# Sequence changes in a minibinder against a streptococcal DUF5082 protein

The target is a DUF5082 domain-containing protein from Streptococcus.

Target sequence: MGSKEVKYYRGCARTCRNHSKALRSNRQAAIDKKEKLETAKSKITSKLSQVSSQKSTLSNLNNVNTGEFSGARQTKYQGKMSSALQKLSTYKTTENQNVTTINNKIAELESKITSLTSQINSWDQQALMYDRMAAGSM

Starting binder sequence: NKENQQRFKQVAKYIMEVIDDEIDENKSEGRTEVFKNPEFKKSYKKAVKLAKKIINGEPDADDLIEFIEAAVIALKLLNQ

Computed backbone of the complex, before any changes:
Amino acid sequence: MGSKEVKYYRGCARTCRNHSKALRSNRQAAIDKKEKLETAKSKITSKLSQVSSQKSTLSNLNNVNTGEFSGARQTKYQGKMSSALQKLSTYKTTENQNVTTINNKIAELESKITSLTSQINSWDQQALMYDRMAAGSM
Amino acid sequence: NKENQQRFKQVAKYIMEVIDDEIDENKSEGRTEVFKNPEFKKSYKKAVKLAKKIINGEPDADDLIEFIEAAVIALKLLNQ
């Protein structure tokens, strides 16, 4: 077996590695996007926790247990406080929906990364097979 | 987001109205010791500054959190 067969098999291995290289680039882009989404999720979740803590404190101040506020003025207070608390609740609901959307996108990226990894491994194995065939032709 | 900015502005307006009403109530009942308290002066001044920033600007969640922290301190002191 001669140099033409070695050159053919090494060319086949190179083609397989070009496929693997393109898939590795795609996988890295998916990993980078996943990391950015995880960072964004962490920031949103941290802010939601802080807003929830402050909302609870405001809610306790707005509690109509006797002794904290005077009568008719306490009722006016509760109206304004309740309106503020409602706006905070709406903000929390909106941001929780954003977290759900981010989680769905992260799950899609994880599945894509797993699929790309399997394809990369398949092409790398095929490239090694062609390299062995080239070595046997020498 | 415009809707969240508007919500934050409304929260700041409502809470500052509550604080100002509570200040007036303390004055009318003769409870003026709180206005000499350095912690109240500091927290109220900070709440006013942050409320103006929120109402007149493009607030984010950090602005709101910082405002509520100052406002809660002021309100607790007014209700002692």

Every structure and binding effect described here is a computational prediction rather than a measurement.

1. The I15Y/E25W/D62I variant's affinity is estimated to be lower than that of the starting binder. The changes put two large aromatics on helix 1 and replace an acid on helix 4 with a hydrophobe. Neither sequence can be placed reliably on the target, so contacts cannot explain the difference. The start remains the parent sequence, the best design so far, on which the next trial is built.

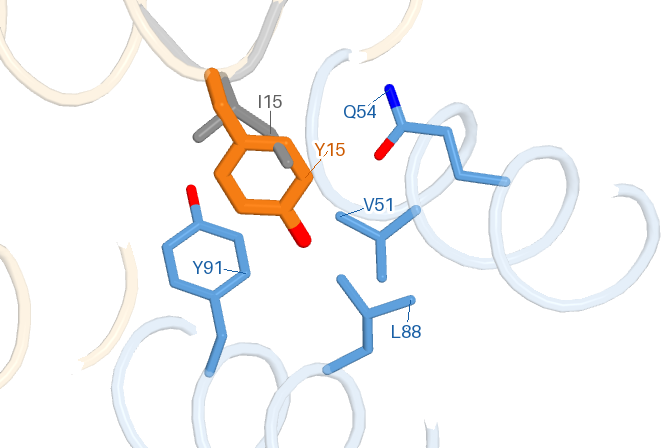
Close-up of I15Y, with the old binder laid onto the new pose, the old side chain gray, the new one orange, and target Val51, Gln54, Leu88 and Tyr91 blue. Throughout, dashed lines are the polar contacts of just the one model drawn; some don't hold up in repeat predictions, and the text doesn't count them.

2. Think of E22L as a large upgrade to predicted binding. With glutamate at this helix 1 position, the binder has no dependable placement; with leucine it has one, and the new side chain rests against target Tyr77. A likely reason is that leucine can cover an aromatic ring without the cost of stripping water from a charge. The variant becomes the parent sequence.

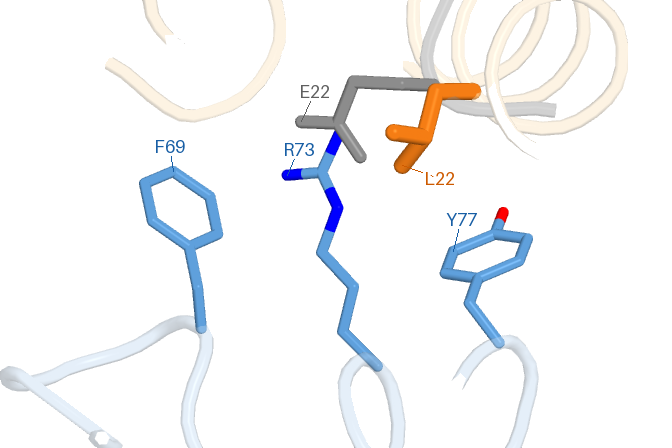
E22L is shown with target Phe69, Arg73 and Tyr77.

3. What Q10D/I15Y/L75Y does to predicted binding is reduce it. On helix 1, binder Asp10 forms a salt bridge with target Lys87 where glutamine makes a hydrogen bond. Binder Tyr15 retains target Leu58 and Ala84, Tyr75 on helix 4 retains target Leu61, and both rings also reach target Met81. Meanwhile, binder Val18 and Val72 lose target Met81 and Leu58, respectively. The rings may crowd out their neighbors, though no single change can be blamed. The parent sequence stays.

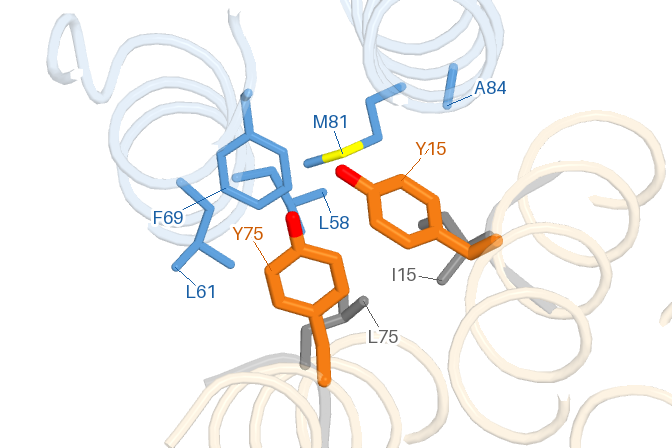
I15Y/L75Y is shown with target Leu58, Leu61, Met81 and Ala84.

4. I68N is expected to lower affinity sharply. In the parent sequence, Ile68 on helix 4 nestles against target Gln54, Leu58 and Leu88, whereas the variant has no reliable docked position. Asparagine is similar in size but polar, so the interface as it stands seems to depend on nonpolar packing here. The change is dropped.

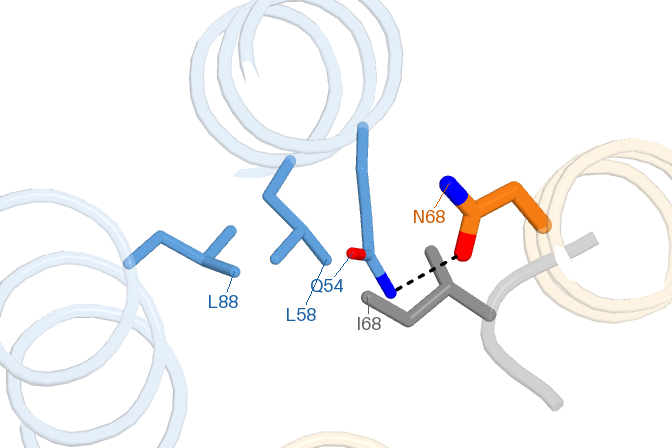
I68N is shown with target Gln54, Leu58 and Leu88.

5. The affinity of F8Y/V11Q/I15F is estimated to be far below that of the parent sequence. All three sites lie along helix 1: binder Phe8 meets target Tyr91, binder Val11 meets target Ala84, Lys87 and Leu88, and binder Ile15 meets target Leu58 and Ala84. The variant cannot be positioned with confidence. Added polarity and bulk plausibly spoil this largely hydrophobic fit, and none of the changes is kept.

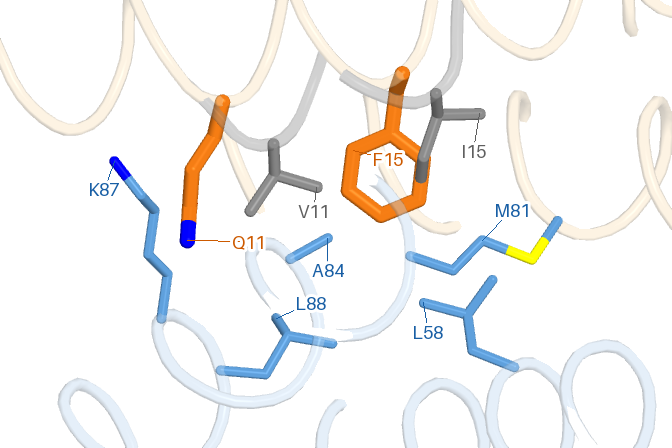
V11Q/I15F is shown with target Leu58, Ala84, Lys87 and Leu88.

6. Think of R7H/Y14F/L78D as a large downgrade to modelled binding. On helix 1, binder Arg7 spans target Lys87, Thr90 and Tyr91, but the shorter histidine reaches only Thr90. Binder Phe14 keeps tyrosine's contacts with target Ser83 and Ala84. Position 78 on helix 4 has no lasting target contact either way, although aspartate could destabilize the binder's own fold. These possible causes cannot be separated, and the parent sequence stands.

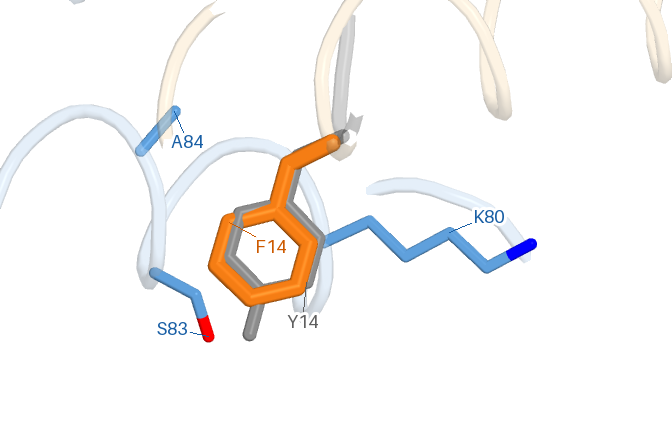
Y14F is shown with target Lys80, Ser83 and Ala84.

7. What Q80A does to computed binding is essentially nothing. This is the binder's last residue, in a loop, and neither glutamine nor alanine stays in touch with the target. Trimming it presumably removes nothing that the interface uses. The parent sequence keeps Gln80.

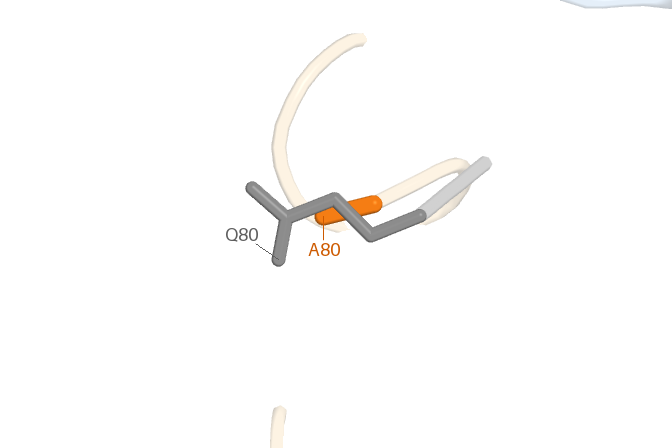
Q80A is shown, with no target residue near enough to draw.

8. Q10D/I65T/V72M is expected to leave affinity about intact. Binder Asp10 again pairs with target Lys87. On helix 4, position 65 shifts from target Gln50 and Val51 to Gln54, while position 72 keeps target Thr57 and trades Leu58 for Leu61. Among other rearrangements, binder Phe8 gains target Val51 and Leu88, and binder Asp62 loses its salt bridge to target Lys47. Gains and losses may cancel, and the changes are not carried forward.

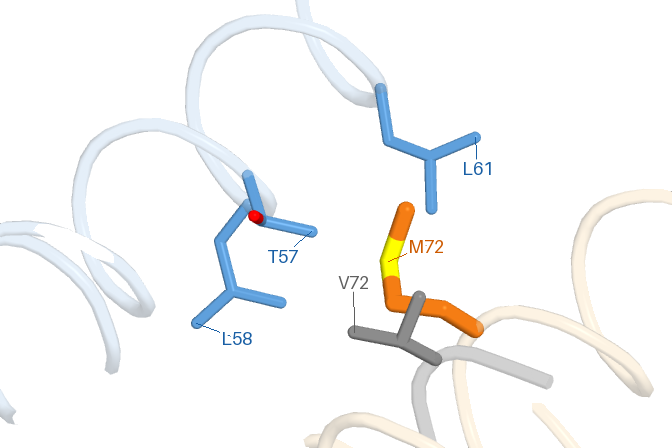
V72M is shown with target Thr57, Leu58 and Leu61.

9. The I68D variant's affinity is estimated to be much lower than the parent sequence's. Isoleucine's packing against target Gln54, Leu58 and Leu88 gives way to a complex too uncertain to interpret. As with asparagine, lost nonpolar contact probably matters in this sequence, and burying a carboxylate beside leucines would add a further cost. Binder Ile68 stays.

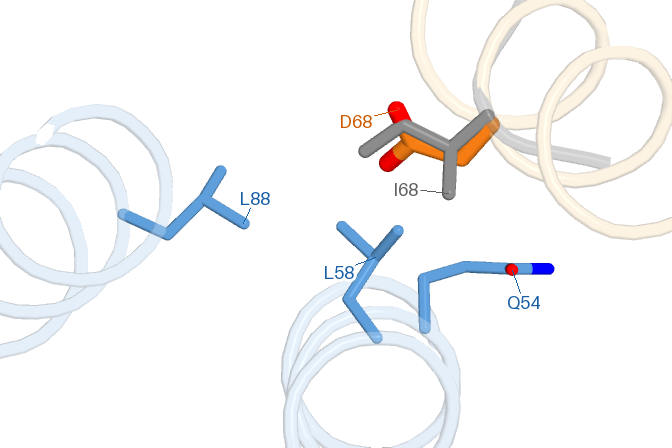
I68D is laid onto the earlier design's pose, beside target Gln54, Leu58 and Leu88.

10. Think of Y14V as neutral for predicted binding. Binder Tyr14 on helix 1 lies against target Ser83 and Ala84, whereas valine touches target Lys80. Binder Glu17 loses that lysine, but contacts appear elsewhere, including binder Leu22 with target Phe69 and binder Leu64 with target Leu88. The ring seems dispensable, yet with no clear gain the parent sequence is unchanged.

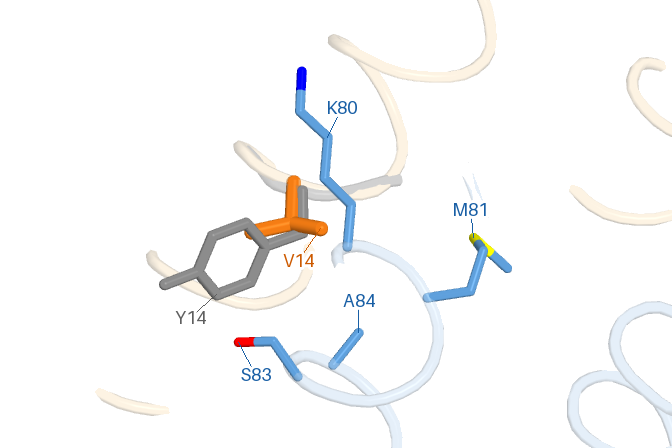
Y14V is shown with target Lys80, Met81, Ser83 and Ala84.

11. What N79L does to modelled binding is improve it. At the end of helix 4, asparagine only grazes target Phe69, while leucine packs against the ring, a hydrophobic pairing that probably explains the gain. Farther away, binder Ile65 adds packing and a backbone hydrogen bond with target Gln54, while binder Glu17 and Val18 lose target Lys80 and Met81, respectively. N79L joins E22L in the parent sequence.

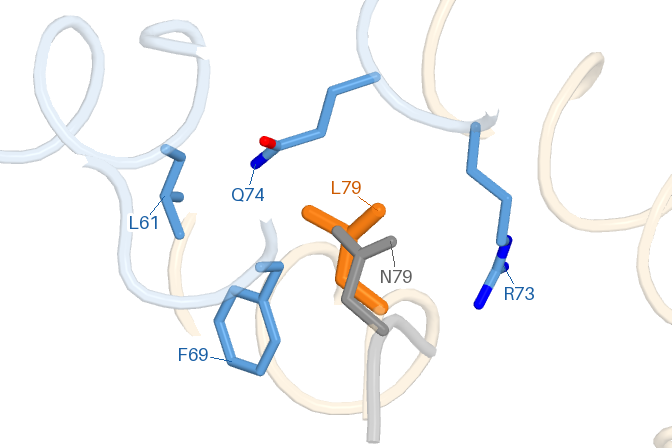
N79L is shown with target Leu61, Phe69, Arg73 and Gln74.

12. N4D is expected to lower affinity. Binder Asn4 on helix 1 leans on target Tyr91 and hydrogen bonds to target Glu95. Aspartate preserves the packing but replaces a hydrogen bond donor with a negative charge beside that glutamate. The lost bond and added repulsion apparently outweigh gains elsewhere, including a salt bridge from binder Glu17 to target Lys80. The parent sequence keeps Asn4.

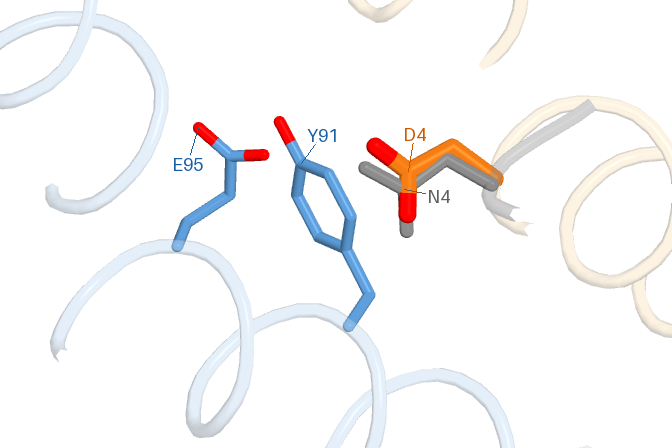
N4D is shown with target Tyr91 and Glu95.

13. The I68L variant's affinity is estimated to be close to that of the parent sequence. Leucine holds target Gln54 and Leu88 but lets go of Leu58. Nearby, binder Glu69 picks up target Gln54 as binder Ile65 loses it, and binder Leu64 gains target Leu88. Helix 4 seems to accommodate a differently branched hydrophobe through small adjustments. The change is not adopted.

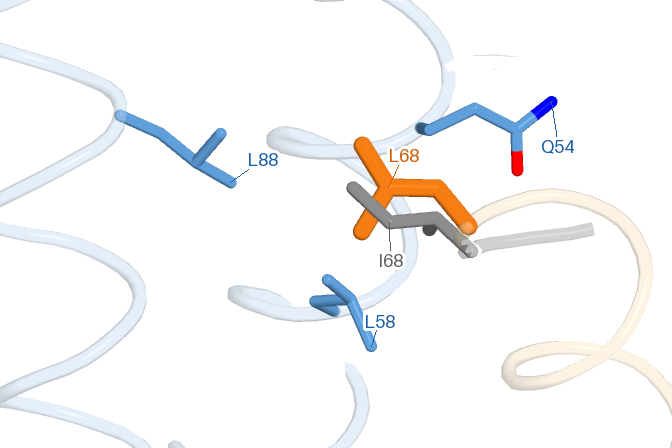
I68L is shown with target Gln54, Leu58 and Leu88.

14. Think of I68N/E69G/L75I as an upgrade to predicted binding. All three changes are on helix 4. Binder Asn68 gives up target Leu58 and Leu88 but stays against target Gln54 and adds a hydrogen bond to it. Binder Gly69, like the glutamate, only brushes that glutamine, and binder Ile75 maintains the contact with target Leu61. On helix 1, Glu17 and Asp21 gain target Lys80 and binder Val18 regains target Met81, although some other contacts disappear. Compare trial 4, where I68N alone is very damaging. Its companion changes, or the Leu79 now in the binder, may permit a fit that suits asparagine, but none can be credited separately. All three enter the parent sequence.

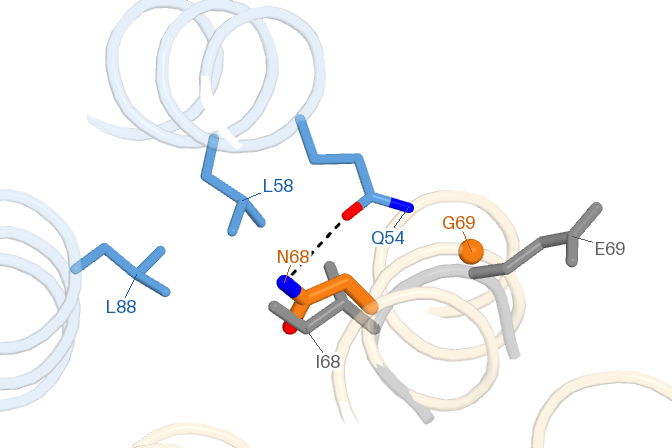
I68N/E69G is shown with target Gln54, Leu58 and Leu88.

15. I75V does essentially nothing to computed binding. Valine is one carbon smaller yet still reaches target Leu61 from helix 4, which suggests that a modest hydrophobe suffices here. Binder Asp21 loses its packing on target Lys80 without evident cost. The parent sequence retains Ile75.

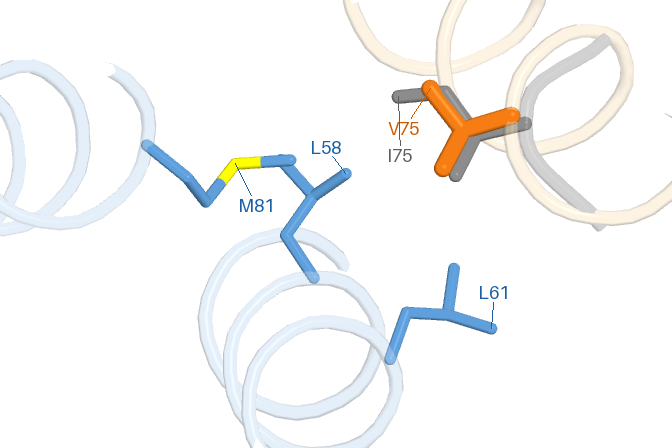
I75V is shown with target Leu58, Leu61 and Met81.

16. L79I is expected to leave affinity roughly where it is. In the current parent sequence, Leu79 sits against target Leu61 and Tyr77; isoleucine keeps the former and exchanges the latter for target Val64. The tip of helix 4 seems to have several comparable nonpolar partners within reach. Binder Leu79 remains.

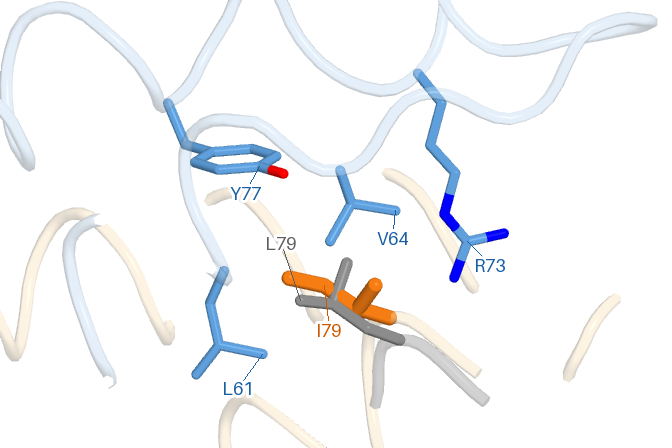
L79I is shown with target Leu61, Val64, Arg73 and Tyr77.

17. The affinity of R7Q/Q10F/D62W is estimated to be lower than the parent sequence's. Binder Gln7 keeps target Thr90 but swaps packing on target Tyr91 for a hydrogen bond to its backbone. Binder Phe10 touches target Ser83 and Lys87 without glutamine's hydrogen bond to the lysine. On helix 4, Trp62 lies against target Lys47 and Gln50, but the salt bridge to Lys47 is gone. Depriving both lysines of polar partners may cost more than the aromatics return, though the effects are not isolated. The changes are dropped.

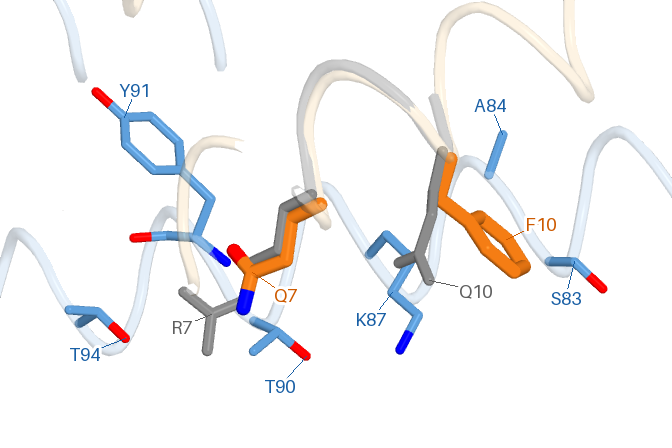
R7Q/Q10F is shown with target Ser83, Lys87, Thr90 and Tyr91.

18. Think of D24G as a neutral change for modelled binding. Neither residue at this helix 1 position makes persistent contact with the target. Glycine often destabilizes helices, but no such penalty is apparent here. The parent sequence keeps Asp24.

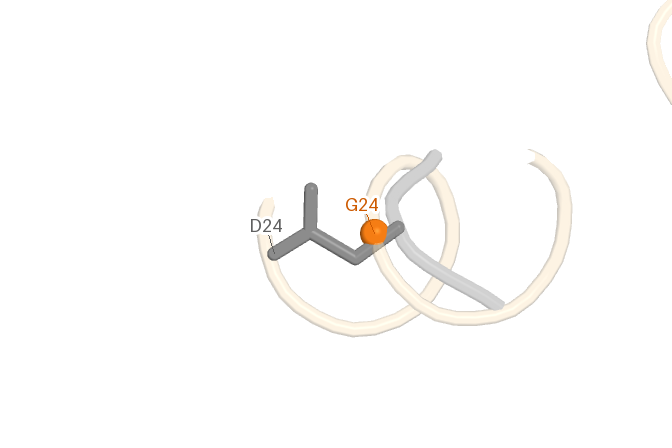
D24G is shown, with no target residue close enough to include.

19. What I65Q does to predicted binding is reduce it greatly. Binder Ile65 on helix 4 fits against target Lys47, Gln50 and Val51 and has a backbone hydrogen bond with target Gln54. With glutamine, no trustworthy complex emerges. A long, flexible polar side chain is probably a poor substitute for a compact, branched one, which would also fit the tolerance of threonine among the changes in trial 8. The parent sequence stands.

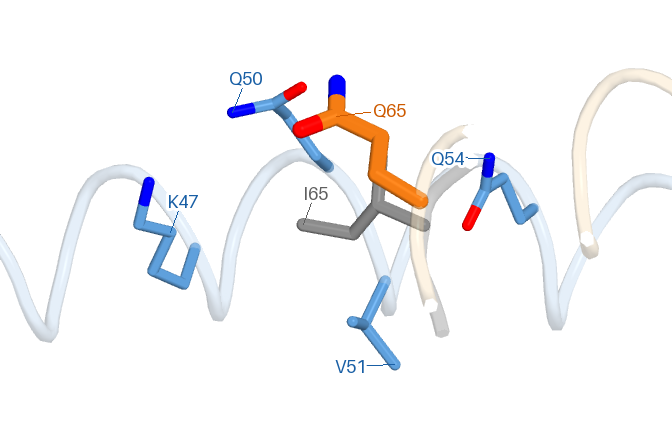
I65Q is laid onto the earlier design's pose, beside target Lys47, Gln50, Val51 and Gln54.

The best design overall carries E22L/I68N/E69G/L75I/N79L. It is predicted to bind far better than the start, with a confidently modelled interface.

Final binder sequence: NKENQQRFKQVAKYIMEVIDDLIDENKSEGRTEVFKNPEFKKSYKKAVKLAKKIINGEPDADDLIEFNGAAVIAIKLLLQ

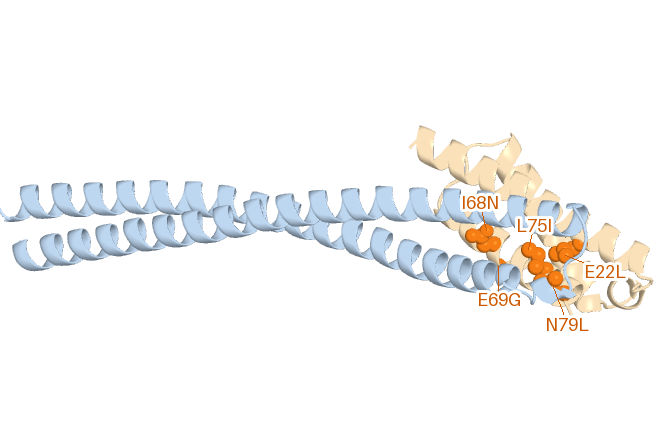
The whole final complex shows the target in pale blue and the binder in pale orange, with side chains that differ from the start as orange spheres.

The predictions favor a binder that presents a largely hydrophobic face on helices 1 and 4. The clearest single-change evidence supports binder Leu22 against target Tyr77, binder Ile65 against target Lys47, Gln50 and Val51, and leucine or isoleucine at binder position 79 near target Leu61. Isoleucine or valine serves at binder position 75. Binder Phe8, Val11 and Ile15 also appear worth preserving, although they are only changed in combination.

Around this face, the predictions favor matched polar partners: binder Asn4 for target Glu95 and, less certainly, binder Gln10 for target Lys87 and binder Asp62 for target Lys47. Binder position 68 depends on context. Isoleucine and leucine are comparable, while asparagine, bonded to target Gln54, is favored only in the sequence that also has Gly69, Ile75 and Leu79. Binder positions 14, 24 and 80 tolerate the smaller residues tried.

The predictions argue against acids at binder positions 4, 22 and 68, glutamine at 65, and the tested combinations that add bulky aromatics to the interface.